# Editing a nanobody against a Microbacterium Asp23/Gls24 protein

The target is an Asp23/Gls24 family envelope stress response protein from Microbacterium, possibly a single domain of it. The binder is a 125-residue nanobody. All structures here are computed, and so are the effects on binding, with no experiment behind either.

Target sequence: MDAASLPGTVTIAARAYQRIAQAVLAEELRVPPREVRARVRDERGALGLELESGIPDDDASVAIRATDARARTAERTAELTGARVANARLRITHLVSTPHRRLS

Starting nanobody: QVQLVESGGGLVQTGGSLRLSCAASGRTIKGYDMGWFRQAPGKEREFVSSIGYDGLIEFYANSVKGRFTISRDNAKNTVYLQMNSLKAEDTAVYYCAALEDTLGPPINPNNYDYWGQGTQVTVSS

The predicted pose of the binder on its target:
């Protein structure tokens, strides 16, 4: 039984869960971890994720990428923590500028 | 058919706050992506913020990052835009819009099916 499944007892694990969610979302959105904030709430014994990030400004697919990243982050965080994730909310706060890629 | 009515606009000084409301009628906004757009005189309507039909994803234009917050209350059939730290460049008519959940990117105004009449926000120094 993981710590997140016990009502009222999940405060010690919260920072670890937040770092995991932060790292996963950063991978899914392909942004540096410093662009991501993650907060964890107790949702009746499961995790509620509150996520904030920029997203790369590289095309019109940004809404699709955000949708997929939110879902995969919830799934992977549950796998990595052993906790059930009841919901995840994602705020895309800005577009992250990326340097032009150069092929040599 | 969905009818959208914005309210809460007005005159405010730089650094002030306003909360806009968009009340919907005719049908529930459940199932619609909801957005806020704005238009200053002589400019094209520009995206401000949107919130997904299930409330799970919010988008914000770079120009409002960290200052504006969108929210929805499906039980009240209403969408809100909390606007903090207002600047002169925020002066515009603000429009609420609804997009059926299977249609195009939420930042493109041409994808929205229903529009409100707008509410004026004026930020003075």
């Amino acid at each position: 039984m993981d710590a997140a499944s016990l009502p009222g007892t999940v405060t010690i694990a919260a920072r670890a869960y937040q770092r995991i969610a932060q790292a996963v979302l950063a991978e899914e959105l392909r942004v540096p971890p410093r662009e991501v904030r993650a907060r964890v709430r107790d949702e009746r014994g499961a995790l509620g994720l509150e996520l904030e990030s920029g997203i790369p400004d590289d095309d019109a697919s940004v809404a699709i990428r955000a949708t997929d990243a939110r879902a995969r982050t919830a799934e992977r965080t549950a796998e990595l923590t052993g906790a059930r994730v009841a919901n995840a909310r994602l705020r895309i706060t800005h577009l992250v500028s990326t340097p032009h890629r150069r092929l040599s | 058919q969905v009818q959208l009515v914005e309210s809460g606009g007005g005159l405010v000084q730089t650094g002030g706050s306003l909360r806009l409301s968009c009340a919907a009628s005719g049908r529930t906004i459940k199932g619609y992506d909801m957005g806020w757009f704005r238009q200053a005189p002589g400019k094209e309507r520009e995206f401000v913020s949107s919130i997904g039909y299930d409330g799970l994803i919010e988008f914000y234009a770079n120009s409002v990052k960290g200052r504006f917050t969108i929210s929805r209350d499906n039980a009240k059939n209403t969408v809100y835009l909390q606007m903090n730290s207002l600047k002169a460049e925020d002066t515009a008519v603000y429009y609420c819009a609804a997009l059926e959940d299977t249609l195009g990117p939420p930042i493109n105004p041409n994808n929205y099916d229903y529009w409100g009449q707008g509410t004026q926000v004026t930020v003075s120094s």

Numbering runs sequentially along each chain and follows no antibody scheme.

The starting design lays CDR2 and the adjoining framework along a target strand. Binder Leu56 and Glu58 form backbone hydrogen bonds with target Leu90, and binder Glu58 and Tyr60 do so with target Ile92. Glu58 also makes a salt bridge with target Arg91, against which Tyr60 packs.

Beside this strand runs a target helix, with Val62, Ala63, Ala66, Thr67 and Arg70 facing the binder. Binder Leu56, Ile57 and Phe59 cover that face, and Pro106 of CDR3 rests on Ala63. Farther along, framework Asn62 and Lys65 meet the target stretch from Thr93 to Leu95.

Each candidate is made from, and compared with, the parent, meaning the best design so far.

## 1. G55A/E58S/F59L

G55A/E58S/F59L is predicted to be severely damaging. In the parent, binder Gly55 grazes target Arg89, Glu58 pairs with the strand and Arg91, and Phe59 packs on target Val62, Ala63, Ala66 and Ile92. The candidate has no reliable bound model. Leucine may fill the space between helix and strand less well, but the three CDR2 edits cannot be separated here. The starting design remains the parent.

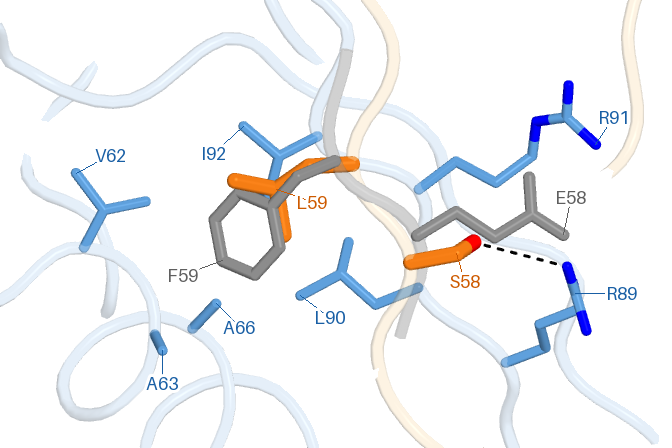
E58S and F59L near target Val62, Ala63, Ala66 and Arg89 to Ile92, with old side chains gray, new ones orange and target residues blue. Here and below, any dashes link polar atoms that lie close in one sampled model; the text goes by what most predictions agree on, which may be fewer bonds.

## 2. I57V/P105D

I57V/P105D is predicted to improve binding greatly. In CDR2, the smaller Val57 keeps isoleucine's packing on target Ala66 and Arg70 and gives up Thr67. In CDR3, Pro105 brushes target Ala60, whereas Asp105 brushes Val62. Valine may fit the helix more comfortably, and aspartate may suit the partial positive charge at a helix's beginning. Neither edit can take the credit alone, and both pass into the new parent.

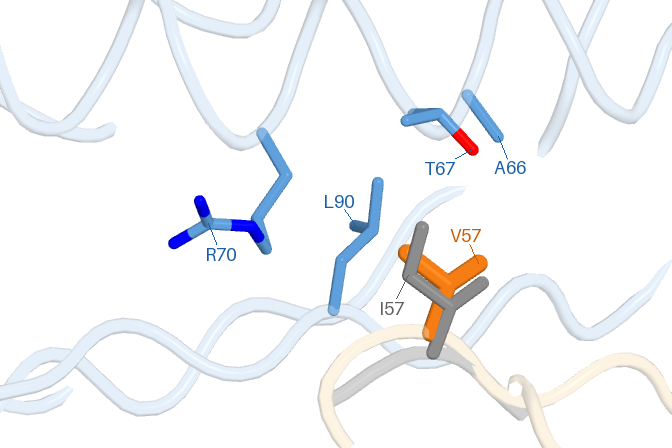
I57V beside target Ala66, Thr67, Arg70 and Leu90.

## 3. L103D

L103D is predicted to be advantageous. Leu103 in CDR3 makes only glancing contact with target Ser61, Ala63 and Ile64. Asp103 packs on Ile64, and its backbone hydrogen-bonds to Ser61. A short polar residue plausibly lets the loop settle closer to the start of the helix. The edit is carried forward.

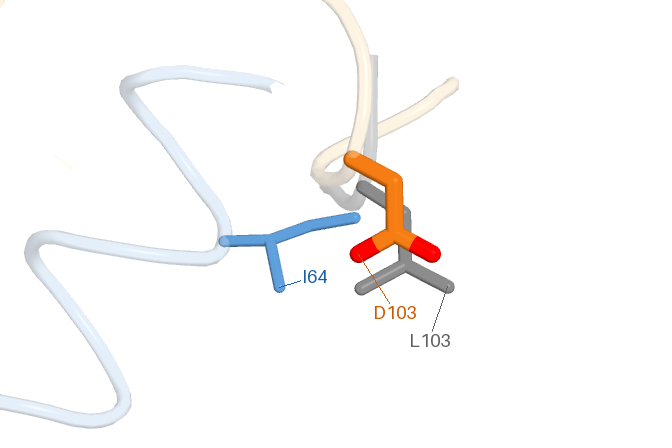
L103D next to target Ile64.

## 4. Y32L

Y32L is predicted to be tolerated, with binding essentially unchanged. Neither tyrosine nor leucine at this CDR1 position keeps a steady contact with the target, so the aromatic ring appears to offer the interface little. The parent keeps Tyr32.

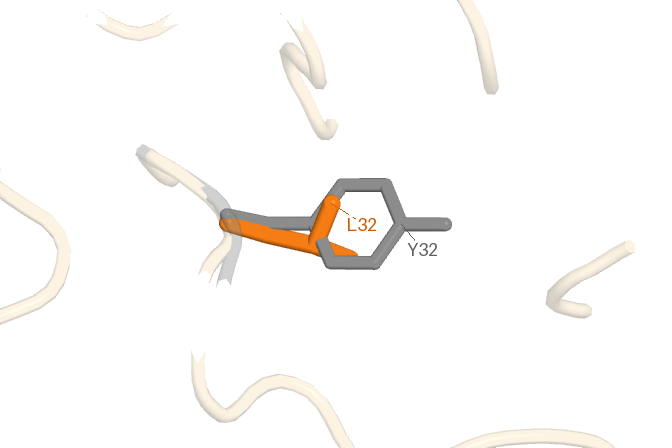
Y32L, with no target residue near enough to draw.

## 5. Y53P

With Y53P, predicted binding stays about level. Position 53 belongs to CDR2 but precedes the segment that pairs with the target, and neither residue holds a contact. The loop seems to accommodate proline's constrained backbone. The parent is unchanged.

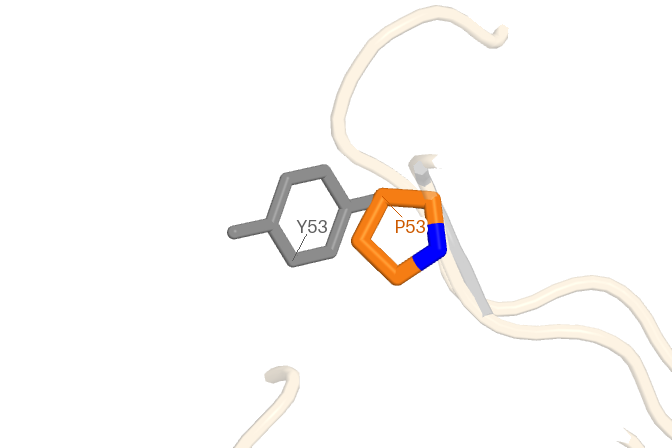
Y53P, with no target residue within drawing range.

## 6. K30S/D33T/Y53P

Together, K30S/D33T/Y53P are predicted to improve binding. None of these positions contacts the target steadily before or after, so the contacts do not explain the gain. Because Y53P alone is neutral, the CDR1 edits probably contribute, by themselves or with the proline, perhaps through loop shape. All three join the parent.

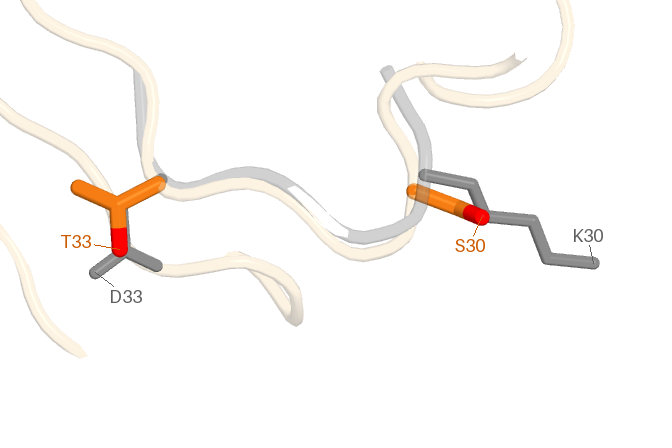
K30S and D33T, with no target residue close enough to show.

## 7. T102Y

T102Y is predicted to impair binding. Thr102 in CDR3 lightly touches target Ala63, while the larger Tyr102 finds no lasting contact. So small a loss hardly explains the result, although the ring might disturb the loop next to binder Asp103. Thr102 stays.

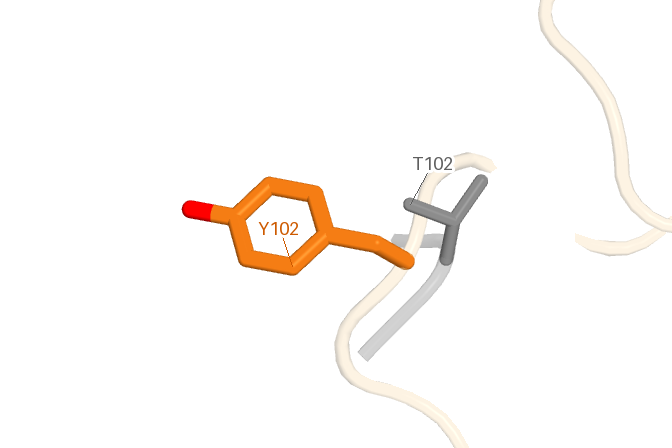
T102Y, with no nearby target residue to draw.

## 8. V57F/E58L/D103F

For V57F/E58L/D103F, the prediction is a large loss of binding. The parent's Val57 packs on target Ala66 and Arg70, Glu58 engages the strand and Arg91, and Asp103 meets Ser61 and Ile64. No dependable pose emerges once all three become larger or more hydrophobic. Crowding against the helix is one possibility, though no single edit can be blamed. The candidate is dropped.

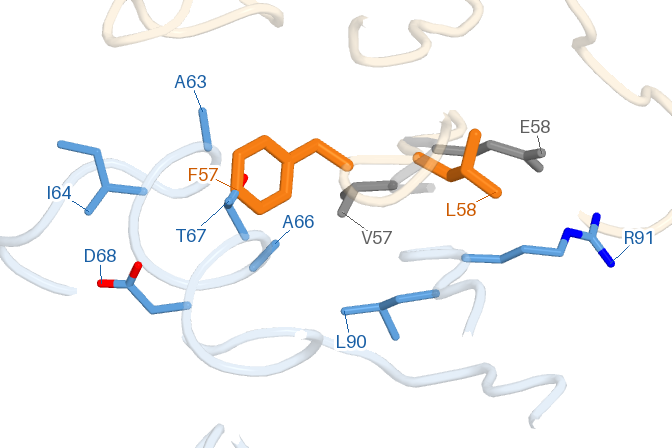
V57F and E58L overlaid on the parent's pose, near target Ala63, Ile64, Ala66, Thr67, Asp68, Leu90 and Arg91.

## 9. E58D/T102D/D103E

E58D/T102D/D103E is predicted to be strongly damaging. The edits shorten the acid facing target Arg91, add a charge near Ala63 and lengthen the acid beside Ser61 and Ile64. The candidate cannot be placed on the target with confidence, so its contacts are unknown. Keeping the charges at binder positions 58 and 103 is evidently not enough in this combination, and the parent stands.

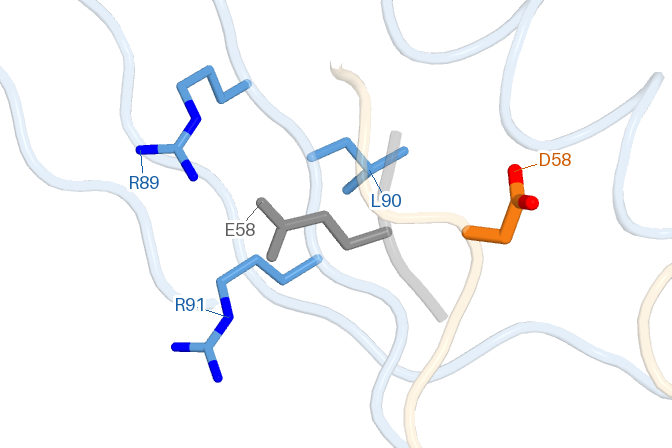
E58D superimposed on the parent's pose, beside target Arg89, Leu90 and Arg91.

## 10. D103S

D103S is predicted to make little difference. Like aspartate, Ser103 packs on target Ile64 and hydrogen-bonds through its backbone to Ser61. Binder Pro106 also gains packing on target Ala63. The negative charge therefore seems dispensable here, as might be expected when the main chain makes the bond. The parent retains Asp103.

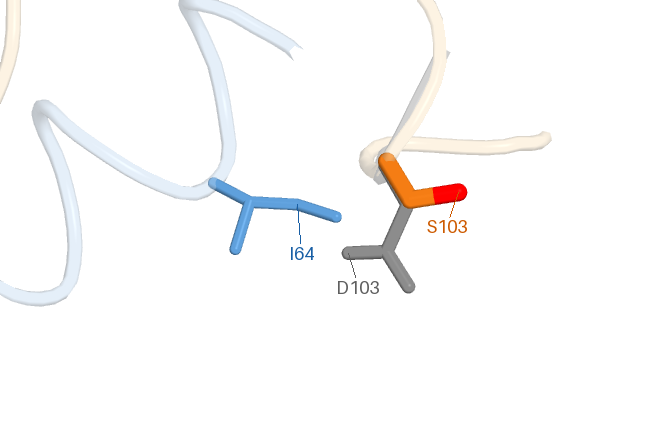
D103S alongside target Ile64.

## 11. I107R

I107R is predicted to be tolerated, without a clear gain. Ile107 in CDR3 only skims target Val62. Arg107 packs against it, presumably with the aliphatic part of its side chain, and binder Asp105 now packs there too. Extra contact at this edge does not translate into a better prediction, and the edit is not kept.

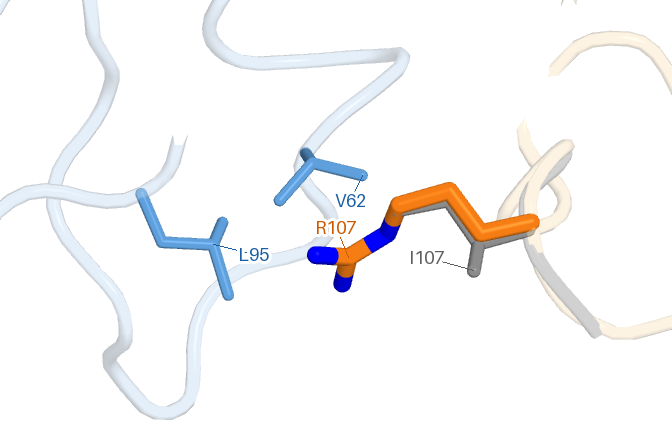
I107R near target Val62 and Leu95.

## 12. E58D

On its own, E58D is predicted to impair binding severely. Glu58 makes backbone hydrogen bonds with target Leu90 and Ile92, and both packs on and forms a salt bridge with Arg91. With aspartate, no trustworthy complex is found. One methylene less may misplace the charge, or aspartate's poor fit to strand conformations may unsettle the pairing. This edit alone could account for the outcome of candidate 9. Glu58 stays.

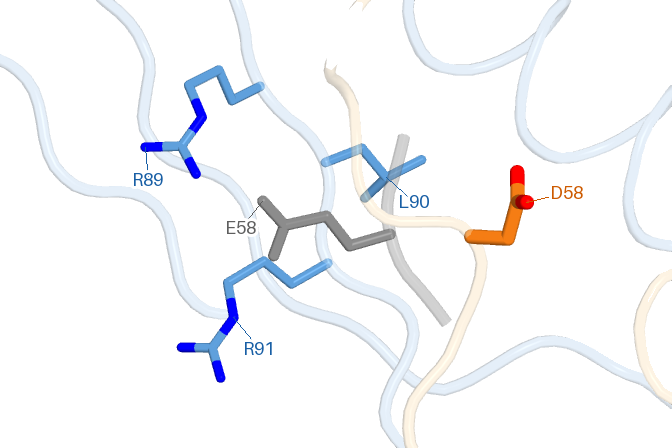
E58D laid onto the parent's pose, facing target Arg89, Leu90 and Arg91.

## 13. E58F/D103N

E58F/D103N leaves predicted binding much as it is. Phe58 cannot form the salt bridge, but it keeps both backbone partners and packs on target Arg89 and Arg91, whose flat guanidinium groups can suit an aromatic ring. Asn103 preserves the contacts with target Ser61 and Ile64.

Elsewhere, binder Asn62 gains a backbone hydrogen bond with target Thr93, and binder Phe59 loses its packing on Ala63. The gains and losses may offset each other. Neither edit is adopted.

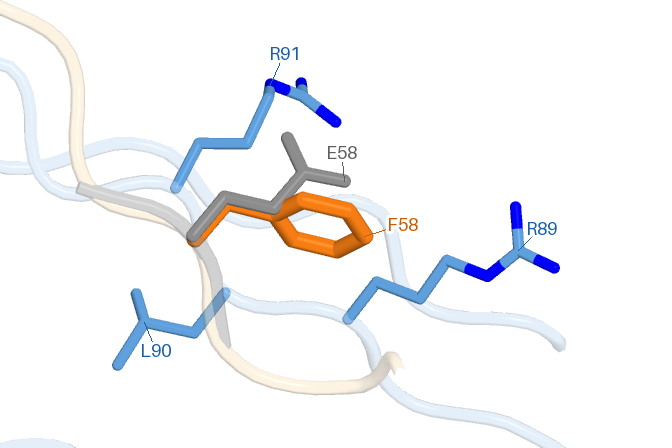
E58F beside target Arg89, Leu90 and Arg91.

## 14. E58Y/F59I/I107W

E58Y/F59I/I107W is predicted to be highly damaging. Tyr58 keeps the strand pairing and packs on target Arg91, without the salt bridge. Ile59 retains only target Ile92, losing phenylalanine's contacts with Val62, Ala63 and Ala66. Trp107 packs on target Val62 and Leu95, while binder Asn62 and Lys65 gain hydrogen bonds to target Leu95 and His94, respectively.

Since a ring at position 58 is accepted in candidate 13, the lost helix packing at 59 is the likeliest cause, though it is not isolated. The new peripheral contacts do not rescue the candidate, and the parent is kept.

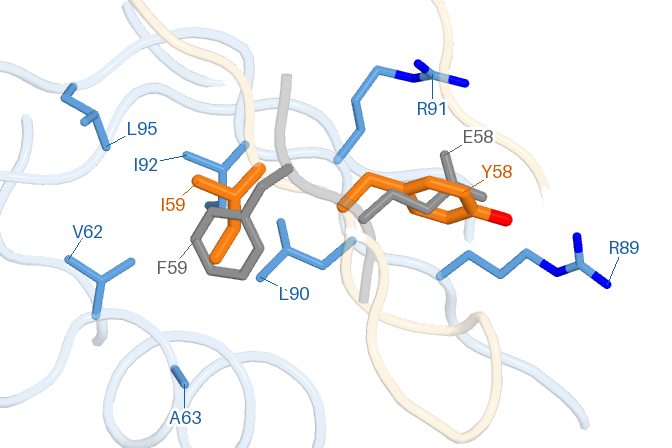
E58Y and F59I among target Val62, Ala63, Arg89 to Ile92 and Leu95.

## 15. E58S

E58S alone is predicted to be tolerated, at about the parent's level. Ser58 gives up the packing and salt bridge with target Arg91 but holds the backbone bonds to Leu90 and Ile92. Binder Leu56 picks up packing on target Arg89.

The salt bridge thus looks optional, and neither its loss nor a short side chain explains E58D. Aspartate more probably disturbs the strand itself. The result also points toward G55A or F59L in candidate 1, although that parent was different. The parent keeps Glu58.

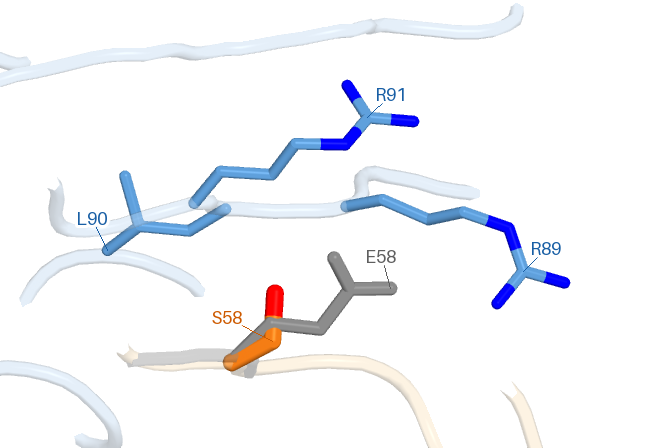
E58S opposite target Arg89, Leu90 and Arg91.

## 16. V57F/F59W

Binding is predicted to fall sharply with V57F/F59W. In the parent, Val57 and Phe59 both pack on target Ala66, with Val57 extending to Arg70 and Phe59 to Val62, Ala63 and Ile92. Enlarging both leaves no convincing pose. Bulkier rings may hold the binder too far from the helix for the strands to pair, though either edit could be responsible. Neither is retained.

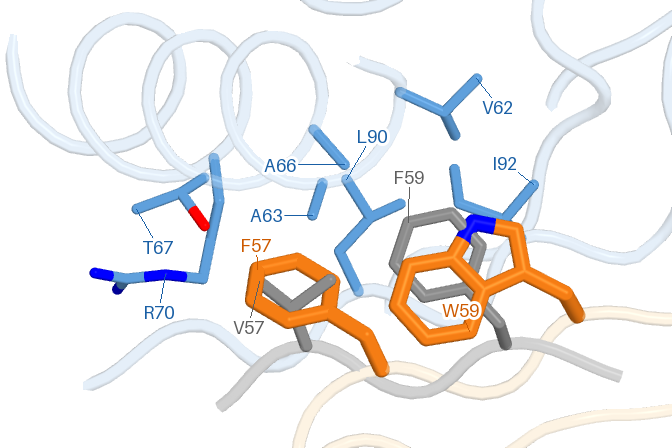
V57F and F59W near target Val62, Ala63, Ala66, Thr67, Arg70, Leu90 and Ile92.

## 17. D105L

D105L is predicted to impair binding greatly. Asp105 makes only faint contact with target Ser61 and Val62, while Leu105 packs on Val62, so direct packing does not explain the loss. Aspartate may favor a useful CDR3 turn or complement the start of the helix electrostatically. This hints that P105D contributes in candidate 2, without establishing it. Asp105 stays.

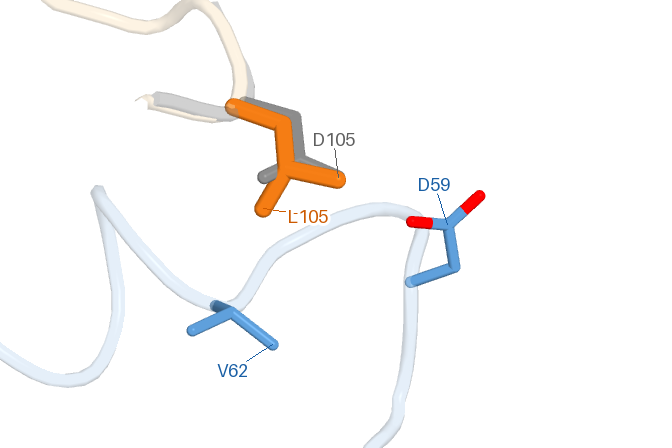
D105L near target Asp59 and Val62.

## 18. L56Y/E58P

The L56Y/E58P pair is predicted to be very damaging. The parent's Leu56 packs on target Arg70 and pairs with Leu90, and Glu58 pairs with Leu90 and Ile92. The candidate yields no credible bound arrangement. Proline lacks the backbone NH used in strand pairing, making it the natural suspect, but tyrosine's effect is not tested separately. The parent is unchanged.

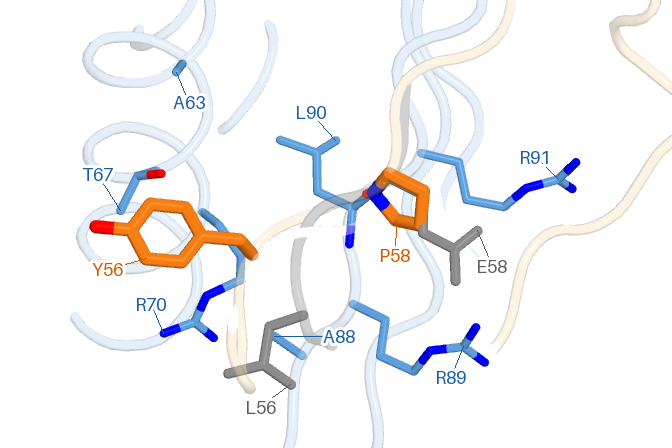
L56Y and E58P placed on the parent's pose, near target Ala63, Thr67, Arg70 and Ala88 to Arg91.

## 19. D103L/D105L

D103L/D105L is predicted to weaken binding substantially. Leu103 still packs on target Ile64 but loses the backbone hydrogen bond to Ser61, and Leu105 again packs on Val62. D105L is enough for a large predicted loss, so the share of D103L is uncertain, though its direction would agree with candidate 3. Both aspartates remain.

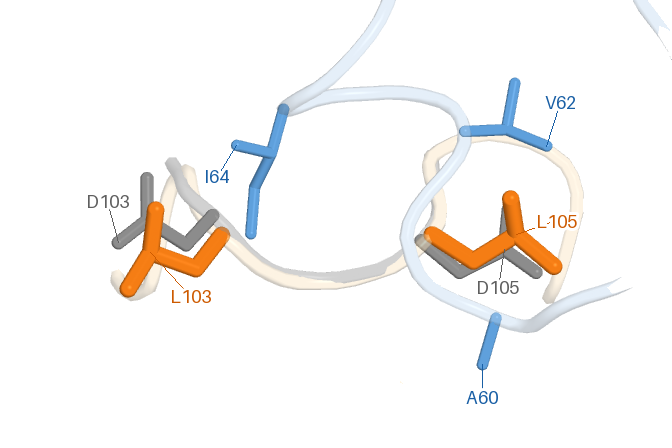
D103L and D105L beside target Ala60, Val62 and Ile64.

## The final design and what the target favors

The best design overall is candidate 6, carrying K30S/D33T/Y53P/I57V/L103D/D105 from the accepted candidates, the last arising through P105D. It is predicted to bind far better than the starting nanobody, with a confidently modeled interface.

Final nanobody: QVQLVESGGGLVQTGGSLRLSCAASGRTISGYTMGWFRQAPGKEREFVSSIGPDGLVEFYANSVKGRFTISRDNAKNTVYLQMNSLKAEDTAVYYCAALEDTDGDPINPNNYDYWGQGTQVTVSS

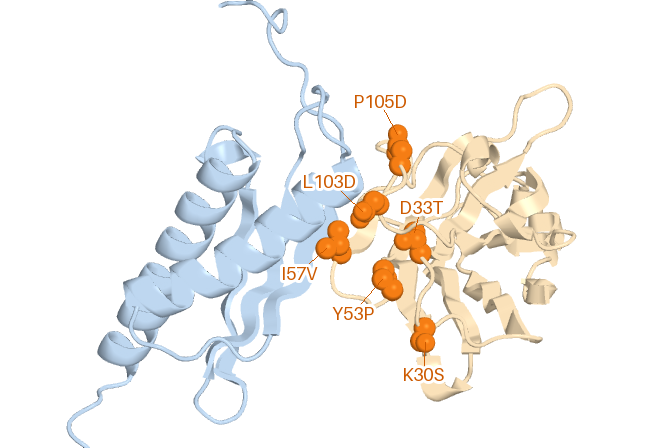
The whole final complex, with the target pale blue, the binder pale orange and side chains that differ from the start as orange spheres.

The predictions favor a binder that pairs its backbone with target Leu90 and Ile92 through positions 56, 58 and 60 while covering the neighboring helix. On that helix, they favor Leu56 against Arg70, a compact valine at 57 against Ala66 and Arg70, and Phe59 spanning Val62, Ala63, Ala66 and the strand's Ile92. Every candidate that replaces Phe59 or puts a ring at 57 fares much worse, though always alongside other edits.

Position 58 appears to need intact strand pairing more than charge. Glutamate and serine serve, as does phenylalanine when tested with D103N. Aspartate should be avoided, and probably proline too.

In CDR3, the predictions favor a short polar residue at 103, where aspartate, serine and asparagine all keep the hydrogen bond to target Ser61. They prefer threonine to tyrosine at 102 and strongly prefer aspartate to leucine at 105. Away from the interface, Ser30, Thr33 and Pro53 are favored as a set. Added bulk or hydrophobic contact around the start of the target helix brings no predicted gain in these candidates.